# A three-helix minibinder against a hemerythrin superfamily protein

An arginine, long and positively charged, stood beside a patch of small nonpolar side chains on the target, a hemerythrin superfamily protein from Nocardioidaceae. A 68-residue minibinder was modelled against this surface. All structures and effects of substitutions were computed rather than measured.

Target sequence: MTATKNVVQMLTDQHRHIEKLFDEVQTTAGEARARAFAELRRMLSVHEAAEEIVTHPNVTRYGGGDVVEARQEEEHEAKELLSSLDGMDTTSPDFETGIARLRGMVTEHARNEEEQEFPLLLAEAGPAELEKMAAALKAAEQIAPTHPHPAVGESAVLNAAVGPLAGLVDKVRDAARSAMH

Starting binder: SKEEDKLTAALYRKVIIQLAIYFGIGDPEGAKFAYETTIKKLREIGSKDAKEAIKRIEKLYEELKKEQ

The two are predicted to dock like this:
């Protein structure tokens, strides 16, 4: 008999998957490394969506705003480093140094979430709320890799996004309804 | 500024997704929290784009509430 996985276990599994992807990047070379790094980037984006859409809002609701702020600073620093790696040749010594540093930052961040954010979710959320968080997480996972940020700047950027946005809302809502089943 | 515009776009996209998710799973309280939090942040930015984003978010929020 196997217990149903809750949202905290789902988030923890994302952390372990990201760890395995770092292993793959650091133990492969050439095309295999480039593919592993692309997948690592994708999973980091998926996990960021989970943090922003599910984890952080609920921890804040339960009184952990200072814990969330600390995690968001960590996320900002990691994103800056990841951005600097995106343009690098994955075979270069600079990439190898940068990926090792990024792994250290992401690993510590994941540990802080597991020690400081996830316990608040478990302590404060009832079973129905945990189920809703798990559904929201599943929905966020389905949409995060396919929805890039709109271009920044002028009002025309917001207007250009309205048409695609209407379709996005319907698609995301349908995914969320499916995740409830 | 360019930094303010980047933040506005990120907040706008994030809340649209949050509203769609939380209403889709039948959690209007989660939607309300995301909505109110985002509106406060956009008001603090106060730029032309942030004010336009607020109007669009308010319209979407009311539309999704009616569909509940």
């Amino acid at each position: 008999m196997t217990a149903t996985k809750n949202v905290v276990q789902m988030l923890t599994d994302q952390h372990r998957h990201i760890e395995k992807l770092f292993d793959e990047v650091q133990t492969t070379a050439g095309e295999a490394r480039a593919r592993a790094f692309a997948e690592l980037r994708r999973m980091l984006s998926v996990h960021e969506a989970a943090e922003e859409i599910v984890t952080h809002p609920n921890v804040t609701r339960y009184g952990g705003g200072d814990v969330v702020e600390a995690r968001q600073e960590e996320e900002h620093e990691a994103k800056e480093l990841l951005s600097s790696l995106d343009g690098m040749d994955t075979t270069s010594p600079d990439f190898e140094t940068g990926i090792a540093r990024l792994r250290g930052m992401v690993t510590e961040h994941a540990r802080n979430e597991e020690e400081q954010e996830f316990p608040l979710l478990l302590a404060e959320a009832g079973p129905a709320e945990l189920e809703k968080m798990a559904a929201a997480l599943k929905a966020a996972e389905q949409i995060a890799p396919t929805h890039p940020h709109p271009a920044v700047g002028e009002s025309a950027v917001l207007n250009a996004a309205v048409g695609p946005l209407a379709g996005l809302v319907d698609k995301v809502r349908d995914a969320a309804r499916s995740a409830m089943h | 500024s360019k930094e303010e515009d980047k933040l506005t776009a990120a907040l706008y996209r994030k809340v649209i997704i949050q509203l769609a998710i939380y209403f889709g799973i039948g959690d209007p309280e989660g939607a309300k929290f995301a909505y109110e939090t985002t509106i406060k942040k956009l008001r603090e930015i106060g730029s032309k784009d942030a004010k336009e984003a607020i109007k669009r978010i308010e319209k979407l929020y009311e539309e999704l509430k009616k569909e509940q």

That arginine, the target's Arg173, formed a salt bridge with Glu67 in the binder's third helix. The binder's first helix supplied most contacts, and its second reached the target's Pro57, Thr60 and Arg61. Each variant altered the running best, initially the starting binder.

## Phe33Leu

Predicted binding, given Phe33Leu, dropped. In the second helix, phenylalanine had rested against the target's Pro57, Thr60 and Arg61; leucine lost Thr60, and several first-helix contacts rearranged. A broad ring probably covered this surface better than a smaller, branched side chain.

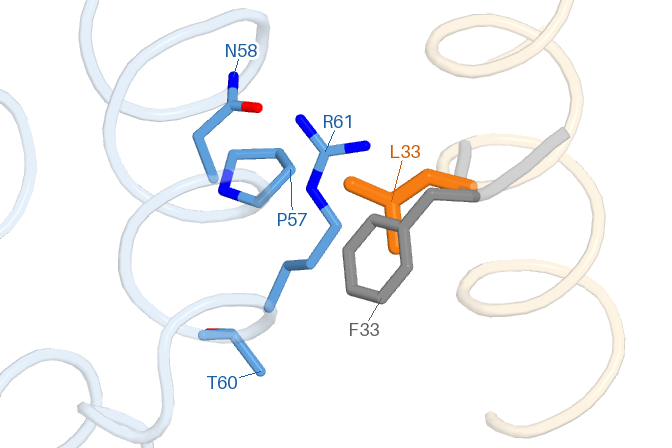
Phe33Leu beside the target's Pro57, Thr60 and Arg61, with the old side chain gray, the new one orange and target residues blue. Only one of the repeated predictions is pictured each time, with dashes for its possible hydrogen bonds; the description keeps to bonds found in a majority of the models.

## Ile21Trp

Ile21Trp was a large predicted regression from the running best. Isoleucine, in the first helix, had nestled among the target's Ile53, Ala136, Ala139, Ala140 and Val172. With tryptophan, the binder could not be placed reliably, suggesting that this hollow had no room for an indole.

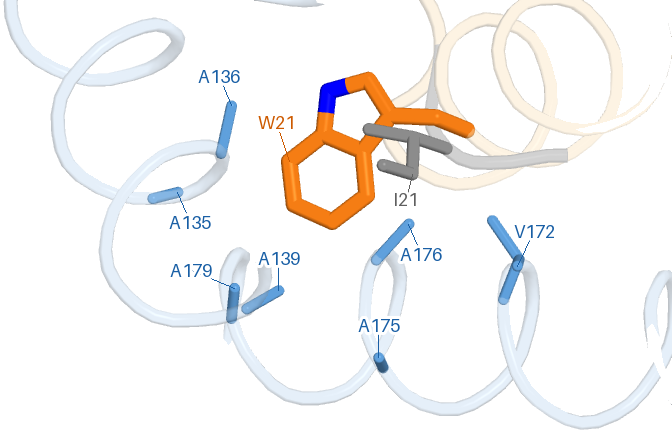
Ile21Trp near the target's Ala136, Ala139 and Val172.

## Ile57Thr

Ile57Thr left the modelled interaction essentially alone. Neither side chain at this third-helix position made lasting contact with the target, which probably explained the tolerance. Isoleucine stayed.

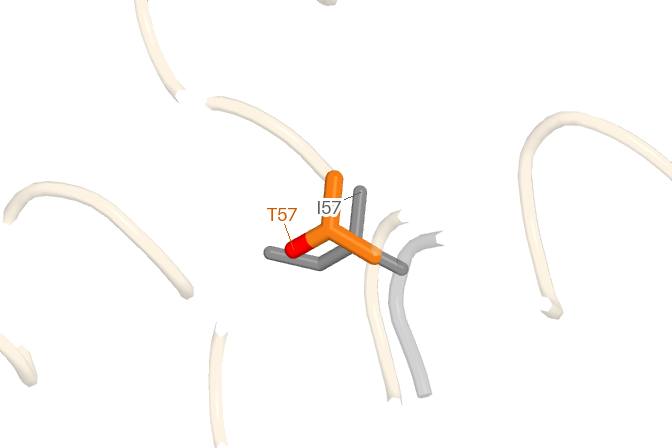
Ile57Thr, with no target residue close enough to be drawn.

## Ile25Val

The Ile25Val variant performed better in prediction and became the running best. At the end of the first helix, valine kept isoleucine's contacts with the target's Lys132, Ala135, Ala176 and Met180 and added Ala136. Being one carbon shorter, it may have settled closer to the alanines.

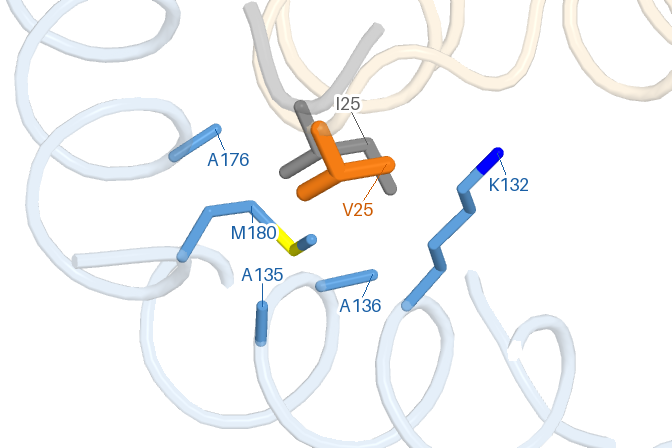
Ile25Val among the target's Lys132, Ala135, Ala136, Ala176 and Met180.

## Ala9Arg

For Ala9Arg, predicted binding was lower. Alanine, early in the first helix, had touched the target's Val157, whereas arginine lay against Leu158 without finding a salt bridge. The binder shifted, and its Tyr12, Ile17 and Ala20 each lost a nonpolar partner, though other contacts formed. The long, charged side chain may have suited this nonpolar loop segment poorly.

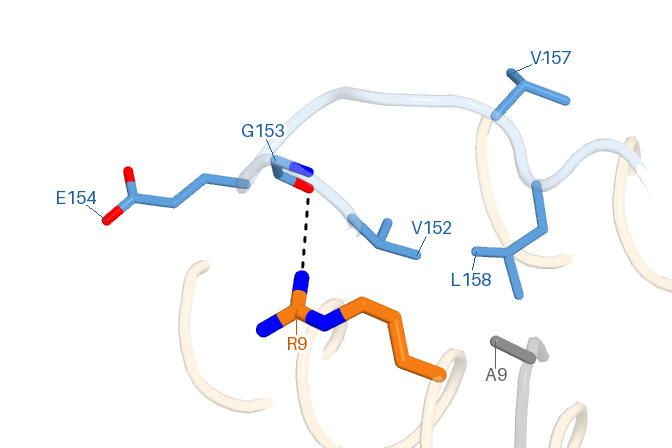
Ala9Arg beside the target's Glu154, Val157 and Leu158.

## Ala20Val + Phe33Leu + Arg56Lys + Glu67Asp

Together, Ala20Val + Phe33Leu + Arg56Lys + Glu67Asp greatly hindered predicted binding. The binder shifted, with Val20 in its first helix exchanging the target's Val172 and Arg173 for Leu168. Leu33 again missed the target's Thr60. In the third helix, Lys56 lost arginine's hydrogen bond to the target's Leu158 backbone, and the shorter Asp67 lost the Arg173 salt bridge. Only Phe33Leu had been tested alone, so the loss could not be apportioned.

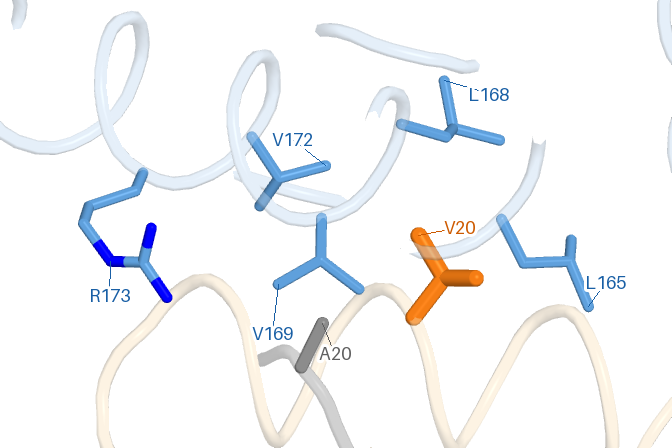
Ala20Val near the target's Leu168, Val169, Val172 and Arg173.

## Gly30Met

With Gly30Met, predicted binding rose, and the substitution was carried forward. Glycine in the second helix had only grazed the target's Arg61; methionine extended across Pro57, Asn58 and Arg61. Filling this gap apparently outweighed two lost polar links, from the binder's Tyr22 to the target's Asn58 and from its Asp27 to Arg61. Methionine also generally favors helices more than glycine does.

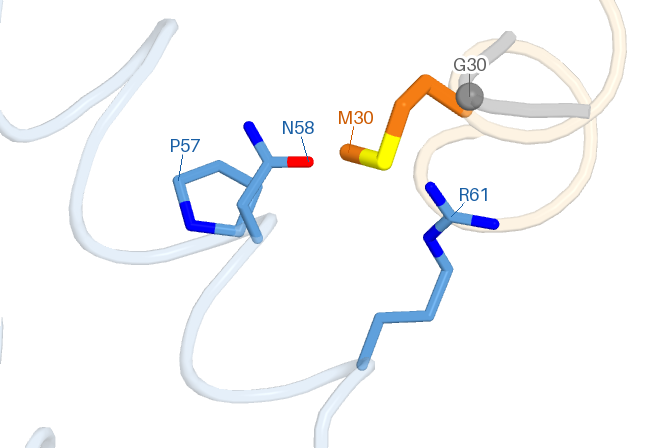
Gly30Met against the target's Pro57, Asn58 and Arg61.

## Lys14Asn + Ala20Glu + Met30Gln + Phe33Tyr

Lys14Asn + Ala20Glu + Met30Gln + Phe33Tyr marked a steep predicted decline. The binder's Glu20 gained a salt bridge to the target's Arg173 but placed a charge against Val169 and Val172. Gln30 traded methionine's packing for hydrogen bonds to the target's Asn58 and Arg61. Asn14 retreated from the target's Glu52, while Tyr33 kept phenylalanine's partners. The new polar bonds may not have repaid the cost of removing water from these groups, although no substitution was isolated.

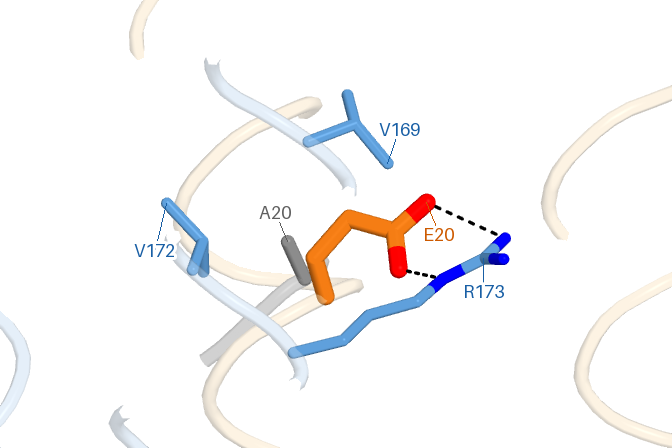
Ala20Glu beside the target's Val169, Val172 and Arg173.

## Ile16Thr

Ile16Thr made little difference to the modelled interaction and was set aside. Both first-helix side chains touched the target's Leu165, so threonine's methyl group may have sufficed.

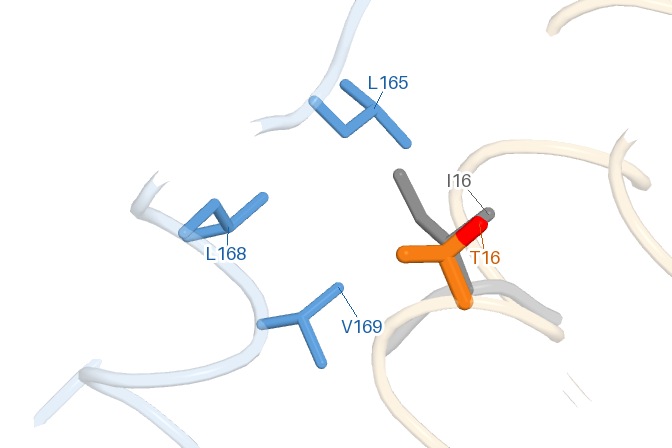
Ile16Thr near the target's Leu165, Leu168 and Val169.

## Tyr22Ala

The Tyr22Ala variant was predicted to perform far worse than the running best. From the first helix, tyrosine had leaned on the target's Ile53 and hydrogen-bonded to its backbone; alanine scarcely reached it. The binder's Met30 also lost its contacts with the target's Pro57, Asn58 and Arg61, suggesting that the ring had supported the neighboring patch.

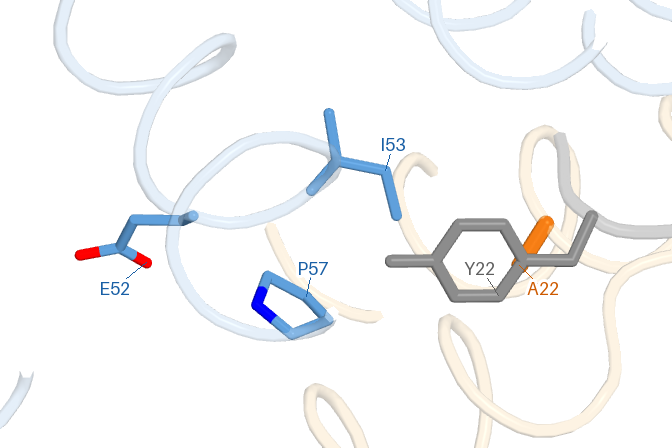
Tyr22Ala beside the target's Glu52, Ile53 and Pro57.

## Arg13Lys

For Arg13Lys, computed binding was steady, and arginine was retained. This first-helix residue had hydrogen-bonded to the target's His147 and lain against it and Pro148. Lysine only brushed His149, Pro150 and Val152, so the original loop contacts seemed to contribute little.

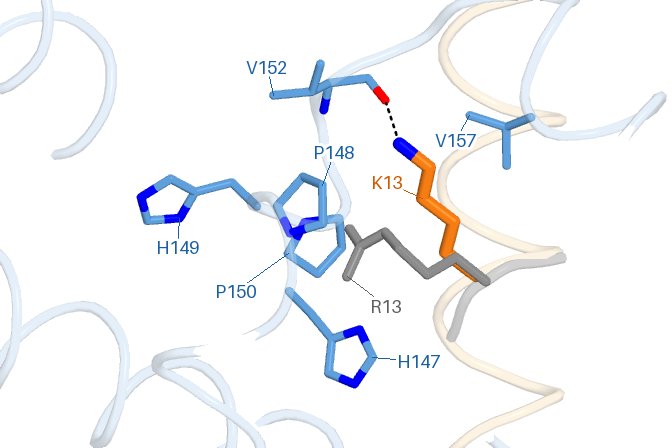
Arg13Lys along the target's His147, Pro148, His149, Pro150 and Val152.

## Ile16Thr + Tyr22Phe + Gly24Glu + Ala34Val

The combination Ile16Thr + Tyr22Phe + Gly24Glu + Ala34Val helped predicted binding and became the running best. Late in the first helix, where glycine had made only glancing contacts, Glu24 lay against the target's Ala176 and formed salt bridges with Arg173 and Arg177. Phe22 gave up the hydrogen bond to the target's Ile53 and met Val54 and Ala136 instead. Val34, in the second helix, newly reached the target's Pro57, while Thr16 only skimmed Leu168 and Val169.

Charge pairing and added nonpolar contact were both plausible causes, and neither was isolated. Set beside Tyr22Ala, the result suggested that the ring at position 22 mattered more than its hydroxyl.

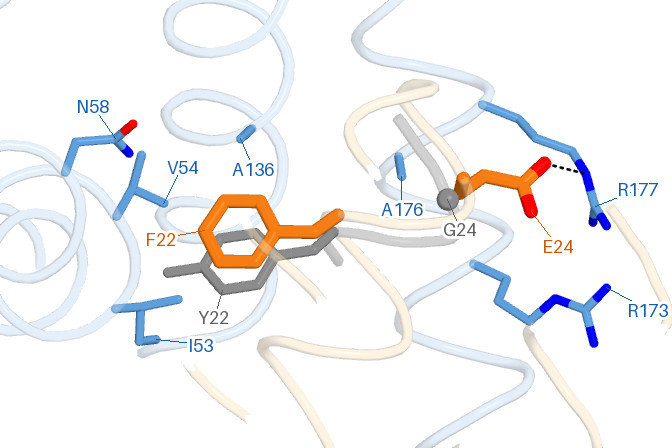
Gly24Glu and Tyr22Phe with the target's Val54, Ala136, Arg173 and Arg177.

## Ala9Arg + Arg13Lys + Gln18Thr + Asp49Glu

Given Ala9Arg + Arg13Lys + Gln18Thr + Asp49Glu, predicted binding fell sharply. The binder's Arg9 moved against the target's Ser155 and Leu158, and Lys13 exchanged Leu168 for Glu154. The shorter Thr18 lost glutamine's hydrogen bond to the target's Ile53 backbone, and Glu49, in the third helix, lost aspartate's bond to Ser155. The binder's Ile21 and Phe22 also shed contacts. Earlier single variants made Ala9Arg a likelier contributor than Arg13Lys, but the other two were never tested separately.

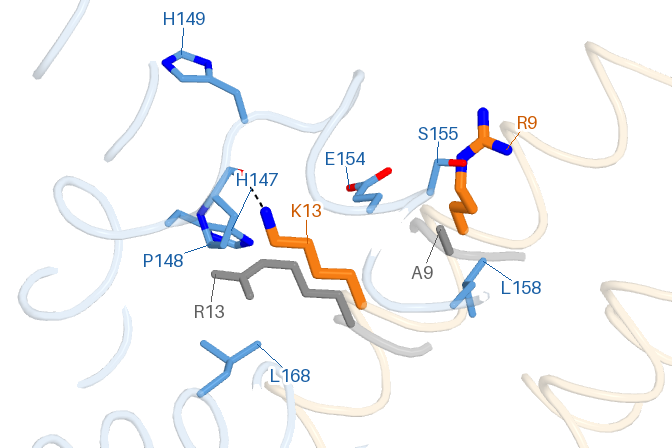
Arg13Lys and Ala9Arg near the target's Glu154, Ser155, Leu158 and Leu168.

## Glu67Gln

Glu67Gln brought no appreciable predicted change and was not kept. The salt bridge to the target's Arg173 became a hydrogen bond. Glutamine preserved glutamate's reach, and the charge may have been dispensable with the binder's Glu24 already paired to that arginine.

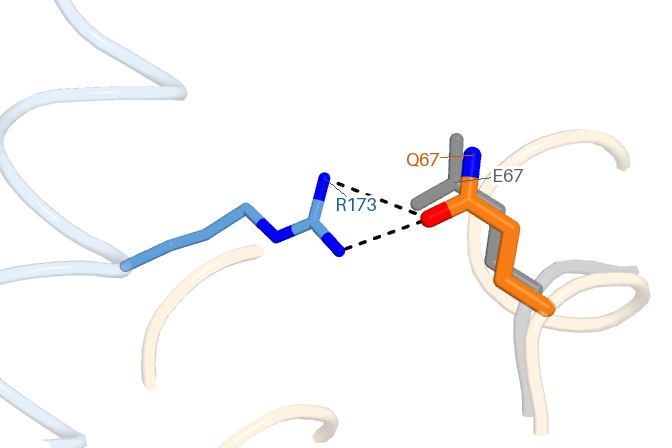
Glu67Gln beside the target's Arg173.

## Ala9Val

Ala9Val left the computed interaction much as it was, and alanine stayed. Alanine had grazed the target's Ala156, and valine grazed Val157. Unlike arginine, a compact nonpolar residue seemed to fit here. Both this variant and Glu67Gln lost the bond between the binder's Asp49 and the target's Ser155 without evident cost.

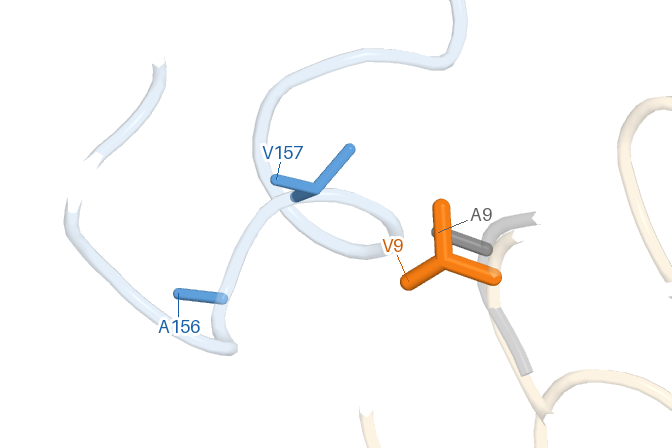
Ala9Val beside the target's Ala156 and Val157.

## Asp5Ser + Ile17Trp + Ile21Val + Glu52Ser

The Asp5Ser + Ile17Trp + Ile21Val + Glu52Ser variant fared worse in prediction than the running best. In the first helix, Trp17 gained the target's Ala140 and Ala144 but lost Leu168. Val21 no longer reached the target's Ala139 or Ala140, and Phe22 lost Val54 and Ala136. The binder's positions 5 and 52 made little contact before or after. Disturbed central packing was a plausible cause, though the substitutions were not separated.

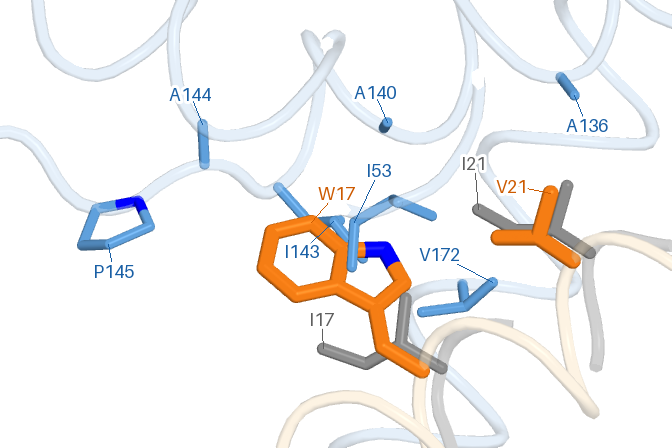
Ile17Trp and Ile21Val among the target's Ile53, Ala136, Ala140, Ala144 and Val172.

## The final design and the target's preferences

The best design overall carried Ile16Thr + Tyr22Phe + Gly24Glu + Ile25Val + Gly30Met + Ala34Val. It was predicted to bind far better than the starting binder, with a confidently modelled interface.

Final binder: SKEEDKLTAALYRKVTIQLAIFFEVGDPEMAKFVYETTIKKLREIGSKDAKEAIKRIEKLYEELKKEQ

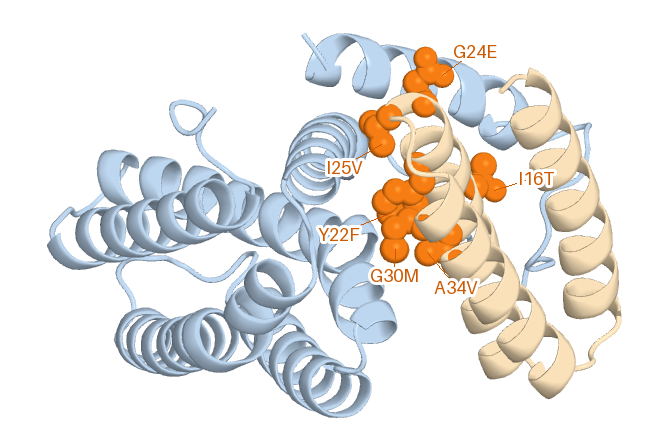
The whole final complex, with the target pale blue, the binder pale orange and side chains that differ from the start as orange spheres.

The predictions favored closely sized nonpolar side chains along the binder's first helix: Ile21 among the target's Ala136, Ala139, Ala140 and Val172, Val25 near Ala135 and Met180, and an aromatic ring at position 22. Ile17 and Ala20 completed this face, although their replacements were tested only in combinations. On the second helix, Met30 and Phe33 were favored for covering the target's surface from Pro57 to Arg61.

Polar partners suited the rim. The best design offered Glu24 to the target's Arg173 and Arg177, Lys14 to its Glu52 and Gln18 to its Ile53 backbone, though their individual worth remained unresolved. Glutamate or glutamine served at binder position 67, and positions 13, 16 and 57 tolerated the changes tested alone.

The predictions disfavored tryptophan at binder position 21, loss of the ring at 22 or 33, and arginine at 9. More tentatively, they argued against extra bulk or charge at 20 and against trading the nonpolar cover at 30 for hydrogen bonds.